An antibody binding this face of the GAF domain of PA2567, a cyclic di-GMP phosphodiesterase from Pseudomonas aeruginosa, has to cover a small hydrophobic patch while accommodating the acidic and basic side chains around it. Those charges are costly to strip of water unless they receive suitable partners.

Target sequence: DEVFEEILAAATSYFQTPIALISILDHQRQWFRASIGLDIRQTPRRDSFCAYAILGKGVFEVADATLDPRFRDNPYVQGEPRIRFYAGAPLATAEGLNLGSLCVIDREPRGPLAERDVAMLEHFARLVMA

Starting Fv: VH: QVQLVQSGAEVKKPGASVKVSCKASGYSFARYVHNWMRQAPGQGLEWMGWIKLGSSKITYADKFQGRVTFTLDTSISTAYMELSRLRSDDTAVYYCARDSSTLLAIAYWGQGTLVTVSS VL: DVVMTQSPLSLPVTLGQPASISCRSSQSDVLSDIIQALHWYLQKPGQSPQLLIYLASFRFSGVPDRFSGSGSGTDFTLKISRVEAEDVGVYYCMQDINGLDTFGQGTKLEIK

All structures and outcomes here come from a computational model, and none has been measured. Numbering is sequential along each chain; antibody residues carry the prefix VH or VL, and unprefixed residues belong to the target.

In the starting complex, VH Leu104, VL Ile35 and VL Leu55 cover the patch formed by Ala51, Tyr52, Leu55 and Phe60. VH Val33 and VH Trp50 flank Lys57, which pairs with VH Asp99 and VL Asp96, while VH Arg31 and VH Lys52 form salt bridges with Glu61 and Glu122, respectively. Each design is compared with its parent, the best sequence up to that point.

The first design combines VH Arg31→Lys, VH Lys52→Tyr and VH Lys57→Arg, and predicted binding is essentially unchanged. VH Lys31 keeps the salt bridge to Glu61 and the hydrogen bond to the Leu113 backbone. VH Tyr52 replaces the ion pair with Glu122 by a hydrogen bond, and VH Arg57 only grazes the target. The starting Fv remains the parent.

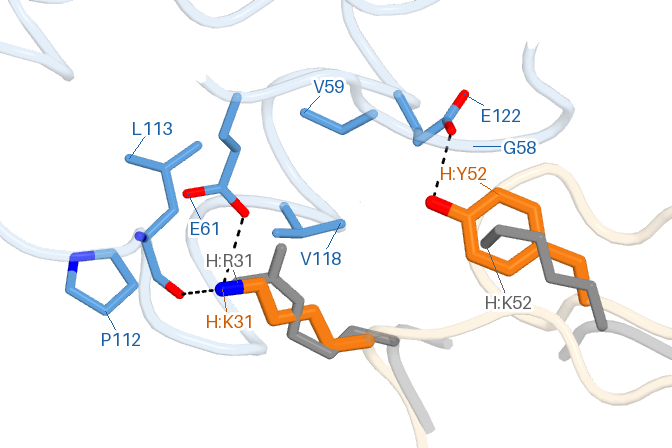
VH Arg31→Lys and VH Lys52→Tyr near Glu61, Leu113 and Glu122, with old side chains in gray, new ones in orange and target residues in blue. In every panel, a dashed line is a polar contact in that particular model; a bond that most other predictions lack is treated as absent in the text.

Together, VH Ala30→Tyr, VH Lys52→Ser and VL Ile34→Gly are predicted to impair binding. The tyrosine extends to Ala119, but the serine gives up the Glu122 salt bridge and the glycine leaves Arg45 and Arg46 uncovered. The two truncations may cost more than the ring adds.

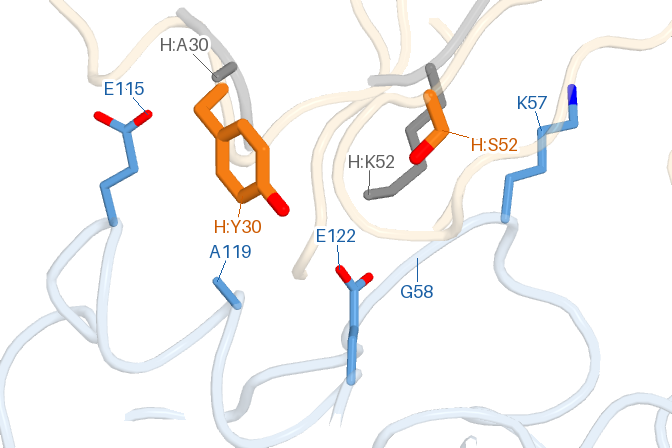
VH Lys52→Ser and VH Ala30→Tyr with Lys57, Glu115, Ala119 and Glu122.

With VH Lys52→Arg, VH Thr102→Ser and VL Ile35→Val, the predicted effect is neutral. Arginine still pairs with Glu122, serine retains the bond to the Glu61 backbone while adding one to Arg70, and valine meets the same hydrophobic residues as isoleucine. Each replacement appears to preserve its predecessor's role.

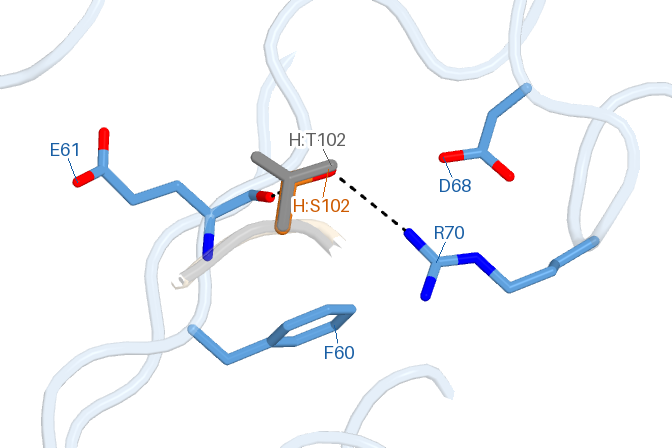
VH Thr102→Ser beside Phe60, Glu61 and Arg70.

The pair VH Ser101→Phe and VL Ile35→Phe is computed to be strongly unfavorable. VH residue 101 loses its main-chain hydrogen bond to Glu61, and VL Phe35 touches Tyr52 but no longer Ala51 or Leu55. Either ring may be too bulky for a closely fitted position.

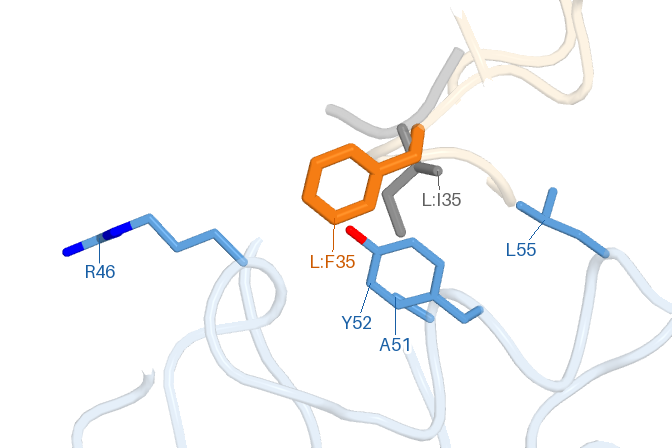
VL Ile35→Phe with Ala51, Tyr52 and Leu55.

A design carrying VH Ala30→Ser, VH Thr102→Ser and VH Ile106→Leu is probably less likely to bind, by the model. VH Ser30 gains a hydrogen bond to Glu115, whereas VH Ser102 here favors Arg70 and releases the Glu61 backbone. VH residue 106 stays off the interface. The lost backbone bond could matter, although the same serine retains it in the earlier combination.

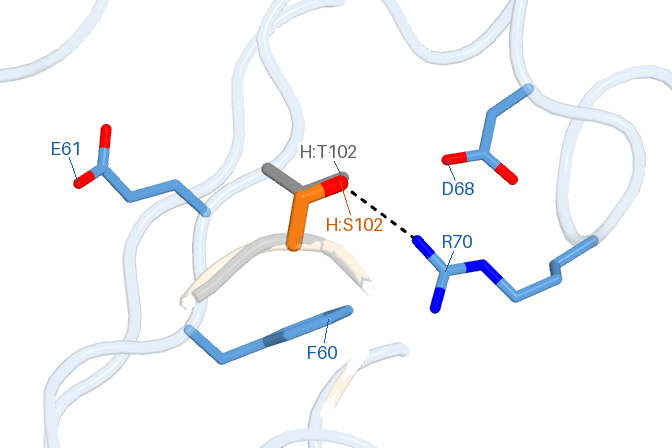
VH Thr102→Ser among Glu61, Asp68 and Arg70.

VH Lys57→Arg, VL Ser32→Asn and VL Phe58→Tyr are jointly predicted to improve binding. The contacts do not explain why. VL Tyr58 rests against Pro69 and Arg70 as phenylalanine does, VH Arg57 only brushes the target, and VL Asn32 has no persistent partner. The salt bridge from VH Asp99 to Lys57 is even lost. All three mutations pass into the new parent.

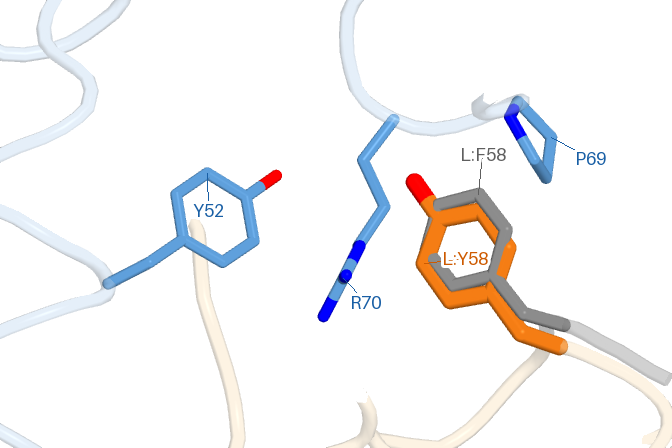
VL Phe58→Tyr alongside Tyr52, Pro69 and Arg70.

On introducing VH Val33→Gln, VH Trp50→Gln and VL Tyr58→Gln, the modelled interaction gets much weaker. Their predecessors' packing against Lys57, Pro69 and Arg70 disappears, and the Fv docks differently, with VH Gln33 against Arg116. Flexible amides seem poor substitutes for nonpolar surfaces that can support the long aliphatic stems of lysine and arginine.

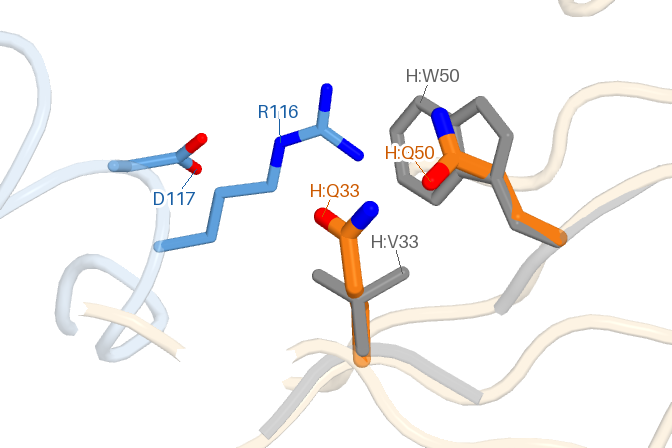
VH Val33→Gln and VH Trp50→Gln with Arg116 and Asp117, the parent superimposed on the new pose.

For VH Ser55→Tyr, VH Leu104→Trp and VL Ile34→Gln, the predicted effect is strongly negative. Yet contacts form: the tyrosine reaches His123 and Arg126, and the glutamine bonds to the His27 backbone. The tryptophan trades leucine's packing against Tyr52 for a backbone hydrogen bond and spreads across Gly56, Gly58 and Val59. A poor fit of the indole is plausible, though not isolated here.

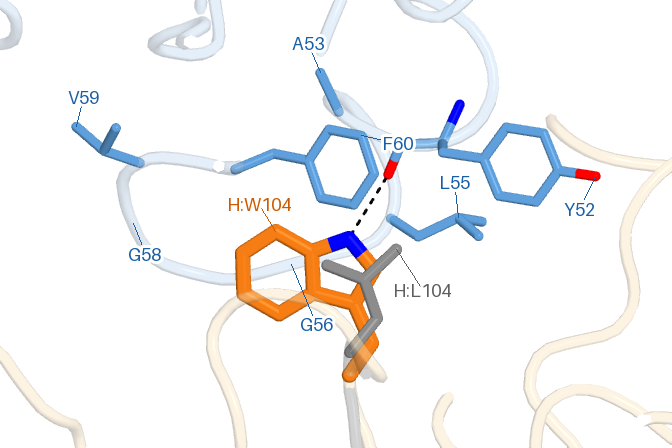
VH Leu104→Trp with Tyr52, Leu55, Val59 and Phe60.

VH Ser55→Asp, VH Thr102→His and VL Leu31→Tyr leave the modelled interaction about as strong as the parent's. Histidine preserves the hydrogen bonds to Glu61 and Arg70. The aspartate brings a like charge near Glu122, perhaps offset by new bonds such as that from the VL Tyr31 backbone to Arg45.

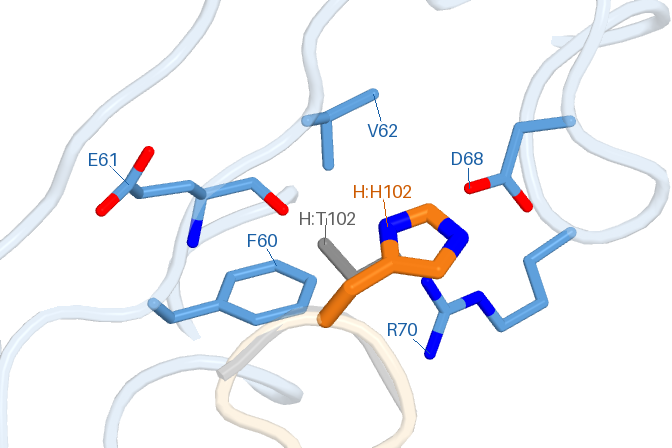
VH Thr102→His next to Phe60, Glu61 and Arg70.

The combination of VH Lys52→Ser, VH Ser55→Glu and VL Leu31→Asp is computed to be roughly neutral. Glu122 loses its salt bridge and acquires an acidic neighbor, although VH Glu55 also bonds to it through the backbone. Meanwhile VL Asp31 pairs with Arg45, where leucine has no lasting contact, so gains and losses may cancel.

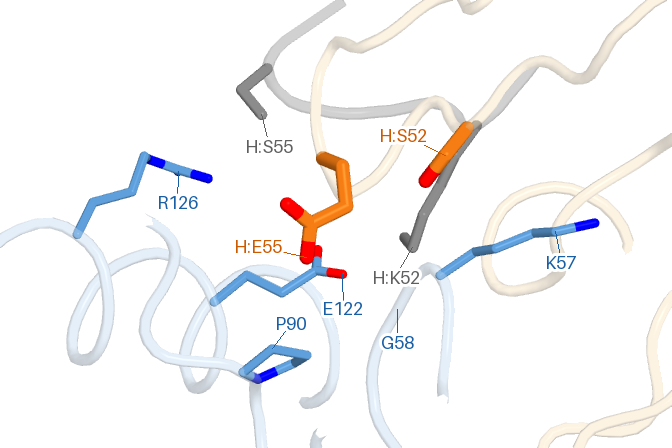
VH Ser55→Glu and VH Lys52→Ser near Gly58, Glu122 and Arg126, with the parent overlaid on the new pose.

With VH Ser28→Tyr, VH Lys52→Gln and VH Leu104→Ala, the Fv is far less likely to bind, by the model. It cannot be placed reliably, so its new contacts are unknown. In the parent, these positions engage Glu115, Glu122 and the hydrophobic patch. Since VH position 52 accepts other uncharged residues, shortening the leucine is a more plausible culprit, though VH Tyr28 may contribute.

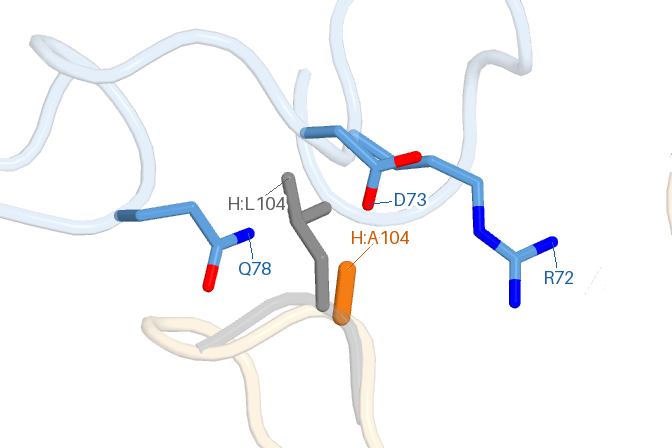
VH Leu104→Ala with Arg72, Asp73 and Gln78, the parent aligned to the new pose.

VH Val33→Trp, VH Ser55→Gln and VL Asp33→Leu are predicted to impair binding severely. Again the model settles on no dependable arrangement. Of the original residues only the valine makes firm contact, against Lys57, suggesting that tryptophan crowds this site.

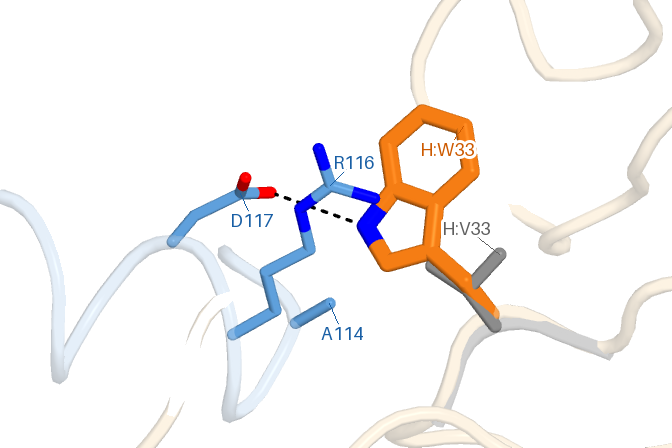
VH Val33→Trp with Ala114, Arg116 and Asp117, the parent superimposed on the new pose.

The set VH Arg31→Asn, VH Arg57→Tyr and VL Asp33→Glu makes the modelled interaction far weaker. The resulting geometry is too uncertain to interpret. The latter two positions contribute little contact in the parent, whereas VH Arg31 links Glu61 to the Leu113 backbone, a task for which asparagine lacks the charge and probably the reach.

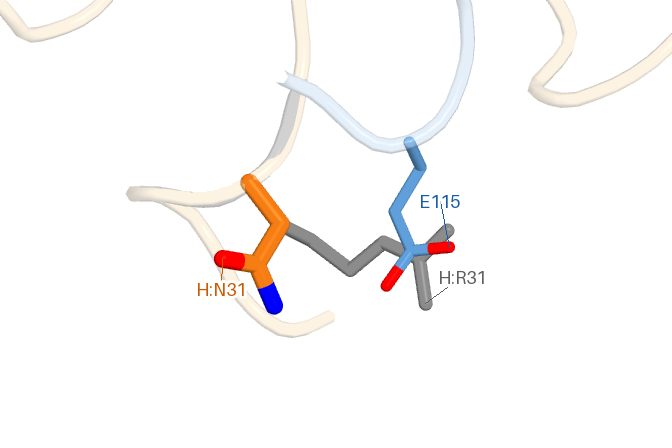
VH Arg31→Asn and the target's Glu115, with the parent overlaid on the new pose.

Combining VH Leu103→Asp, VL Asp33→Tyr and VL Ile34→Trp has a large negative predicted effect. The aspartate and tyrosine only skim Arg70 and Arg46, respectively, while tryptophan widens its position's contact from Arg46 to Arg45 and Ala51. Elsewhere, VH Ser28 and VH Arg31 disengage from Glu115. These modest shifts do not readily account for so large a loss.

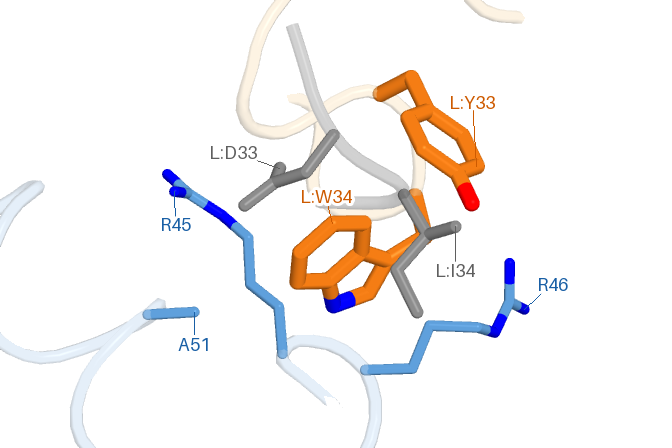
VL Ile34→Trp and VL Asp33→Tyr beside Arg45, Arg46 and Ala51.

The pair VH Lys52→Tyr and VL Ala37→Gly is computed to be slightly favorable. In place of lysine's salt bridge, tyrosine lies against Gly58 and Glu122 and hydrogen-bonds to both Glu122 and the Val59 backbone. Lys57 exchanges VL Asp96 for VH Asn35 and VH Asp99. VL residue 37 has no stable contact either way, but may act indirectly, and the same tyrosine appears in the neutral first design. Both mutations are carried forward.

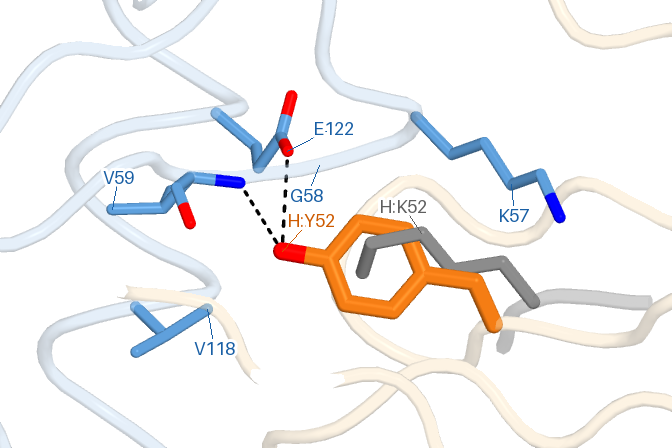
VH Lys52→Tyr with Gly58, Val59 and Glu122.

With VH Arg31→Lys, VH Gly54→Pro and VL Ile34→Asp, the modelled interaction gets stronger. Lysine reproduces the arginine's contacts. Where glycine merely approaches the target helix, proline sits against Val118 and its backbone bonds to Arg126; it may also stiffen CDR-H2. The aspartate gives up packing against Arg45 and lies loosely by Arg46, where its charge may be helpful. Their contributions cannot be separated, and all three are retained.

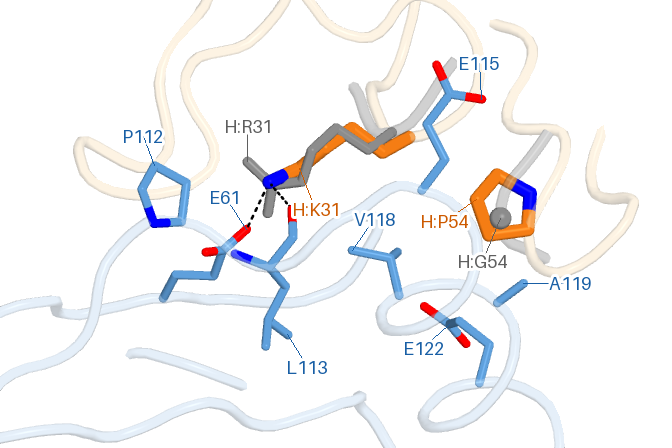
VH Arg31→Lys and VH Gly54→Pro with Glu61, Leu113, Glu115 and Val118.

This design is the best of the series and is predicted to bind far better than the starting Fv. It carries VH Lys31, VH Tyr52, VH Pro54 and VH Arg57, together with VL Asn32, VL Asp34, VL Gly37 and VL Tyr58, and its interface is modelled with confidence.

Final Fv: VH: QVQLVQSGAEVKKPGASVKVSCKASGYSFAKYVHNWMRQAPGQGLEWMGWIYLPSSRITYADKFQGRVTFTLDTSISTAYMELSRLRSDDTAVYYCARDSSTLLAIAYWGQGTLVTVSS VL: DVVMTQSPLSLPVTLGQPASISCRSSQSDVLNDDIQGLHWYLQKPGQSPQLLIYLASYRFSGVPDRFSGSGSGTDFTLKISRVEAEDVGVYYCMQDINGLDTFGQGTKLEIK

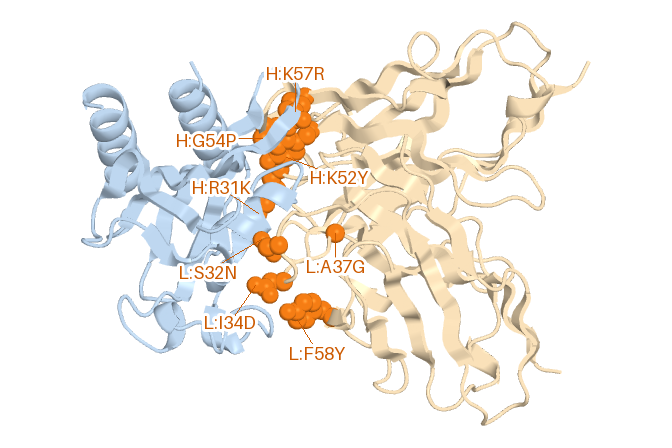
The whole final complex, with the target in pale blue, the Fv in pale orange and side chains that differ from the start as orange spheres.

Against this target, the predictions favor medium-sized aliphatic residues over the hydrophobic patch: leucine at VH 104 and isoleucine or valine at VL 35. They favor VH Val33 and VH Trp50 around Lys57 with a carboxylate nearby, supplied in the final complex by VL Asp101, and an aromatic ring at VL 58 against Pro69 and Arg70. Glu61 is best served by a long cation at VH 31 and by hydrogen bonds to its backbone from VH Ser101 and VH residue 102. Along the helix bearing Val118 and Glu122, the best design uses proline at VH 54 and tyrosine at the more permissive VH 52.

The predictions disfavor designs that put bulky rings at VH 33, VH 101, VH 104 or VL 35, shorten VH Leu104, remove the charge at VH 31, or replace the nonpolar side chains around Lys57 with amides. Because each of these mutations comes with others, the individual preferences remain inferences, but together they suggest that preserving the fit at the center matters more than adding contact area.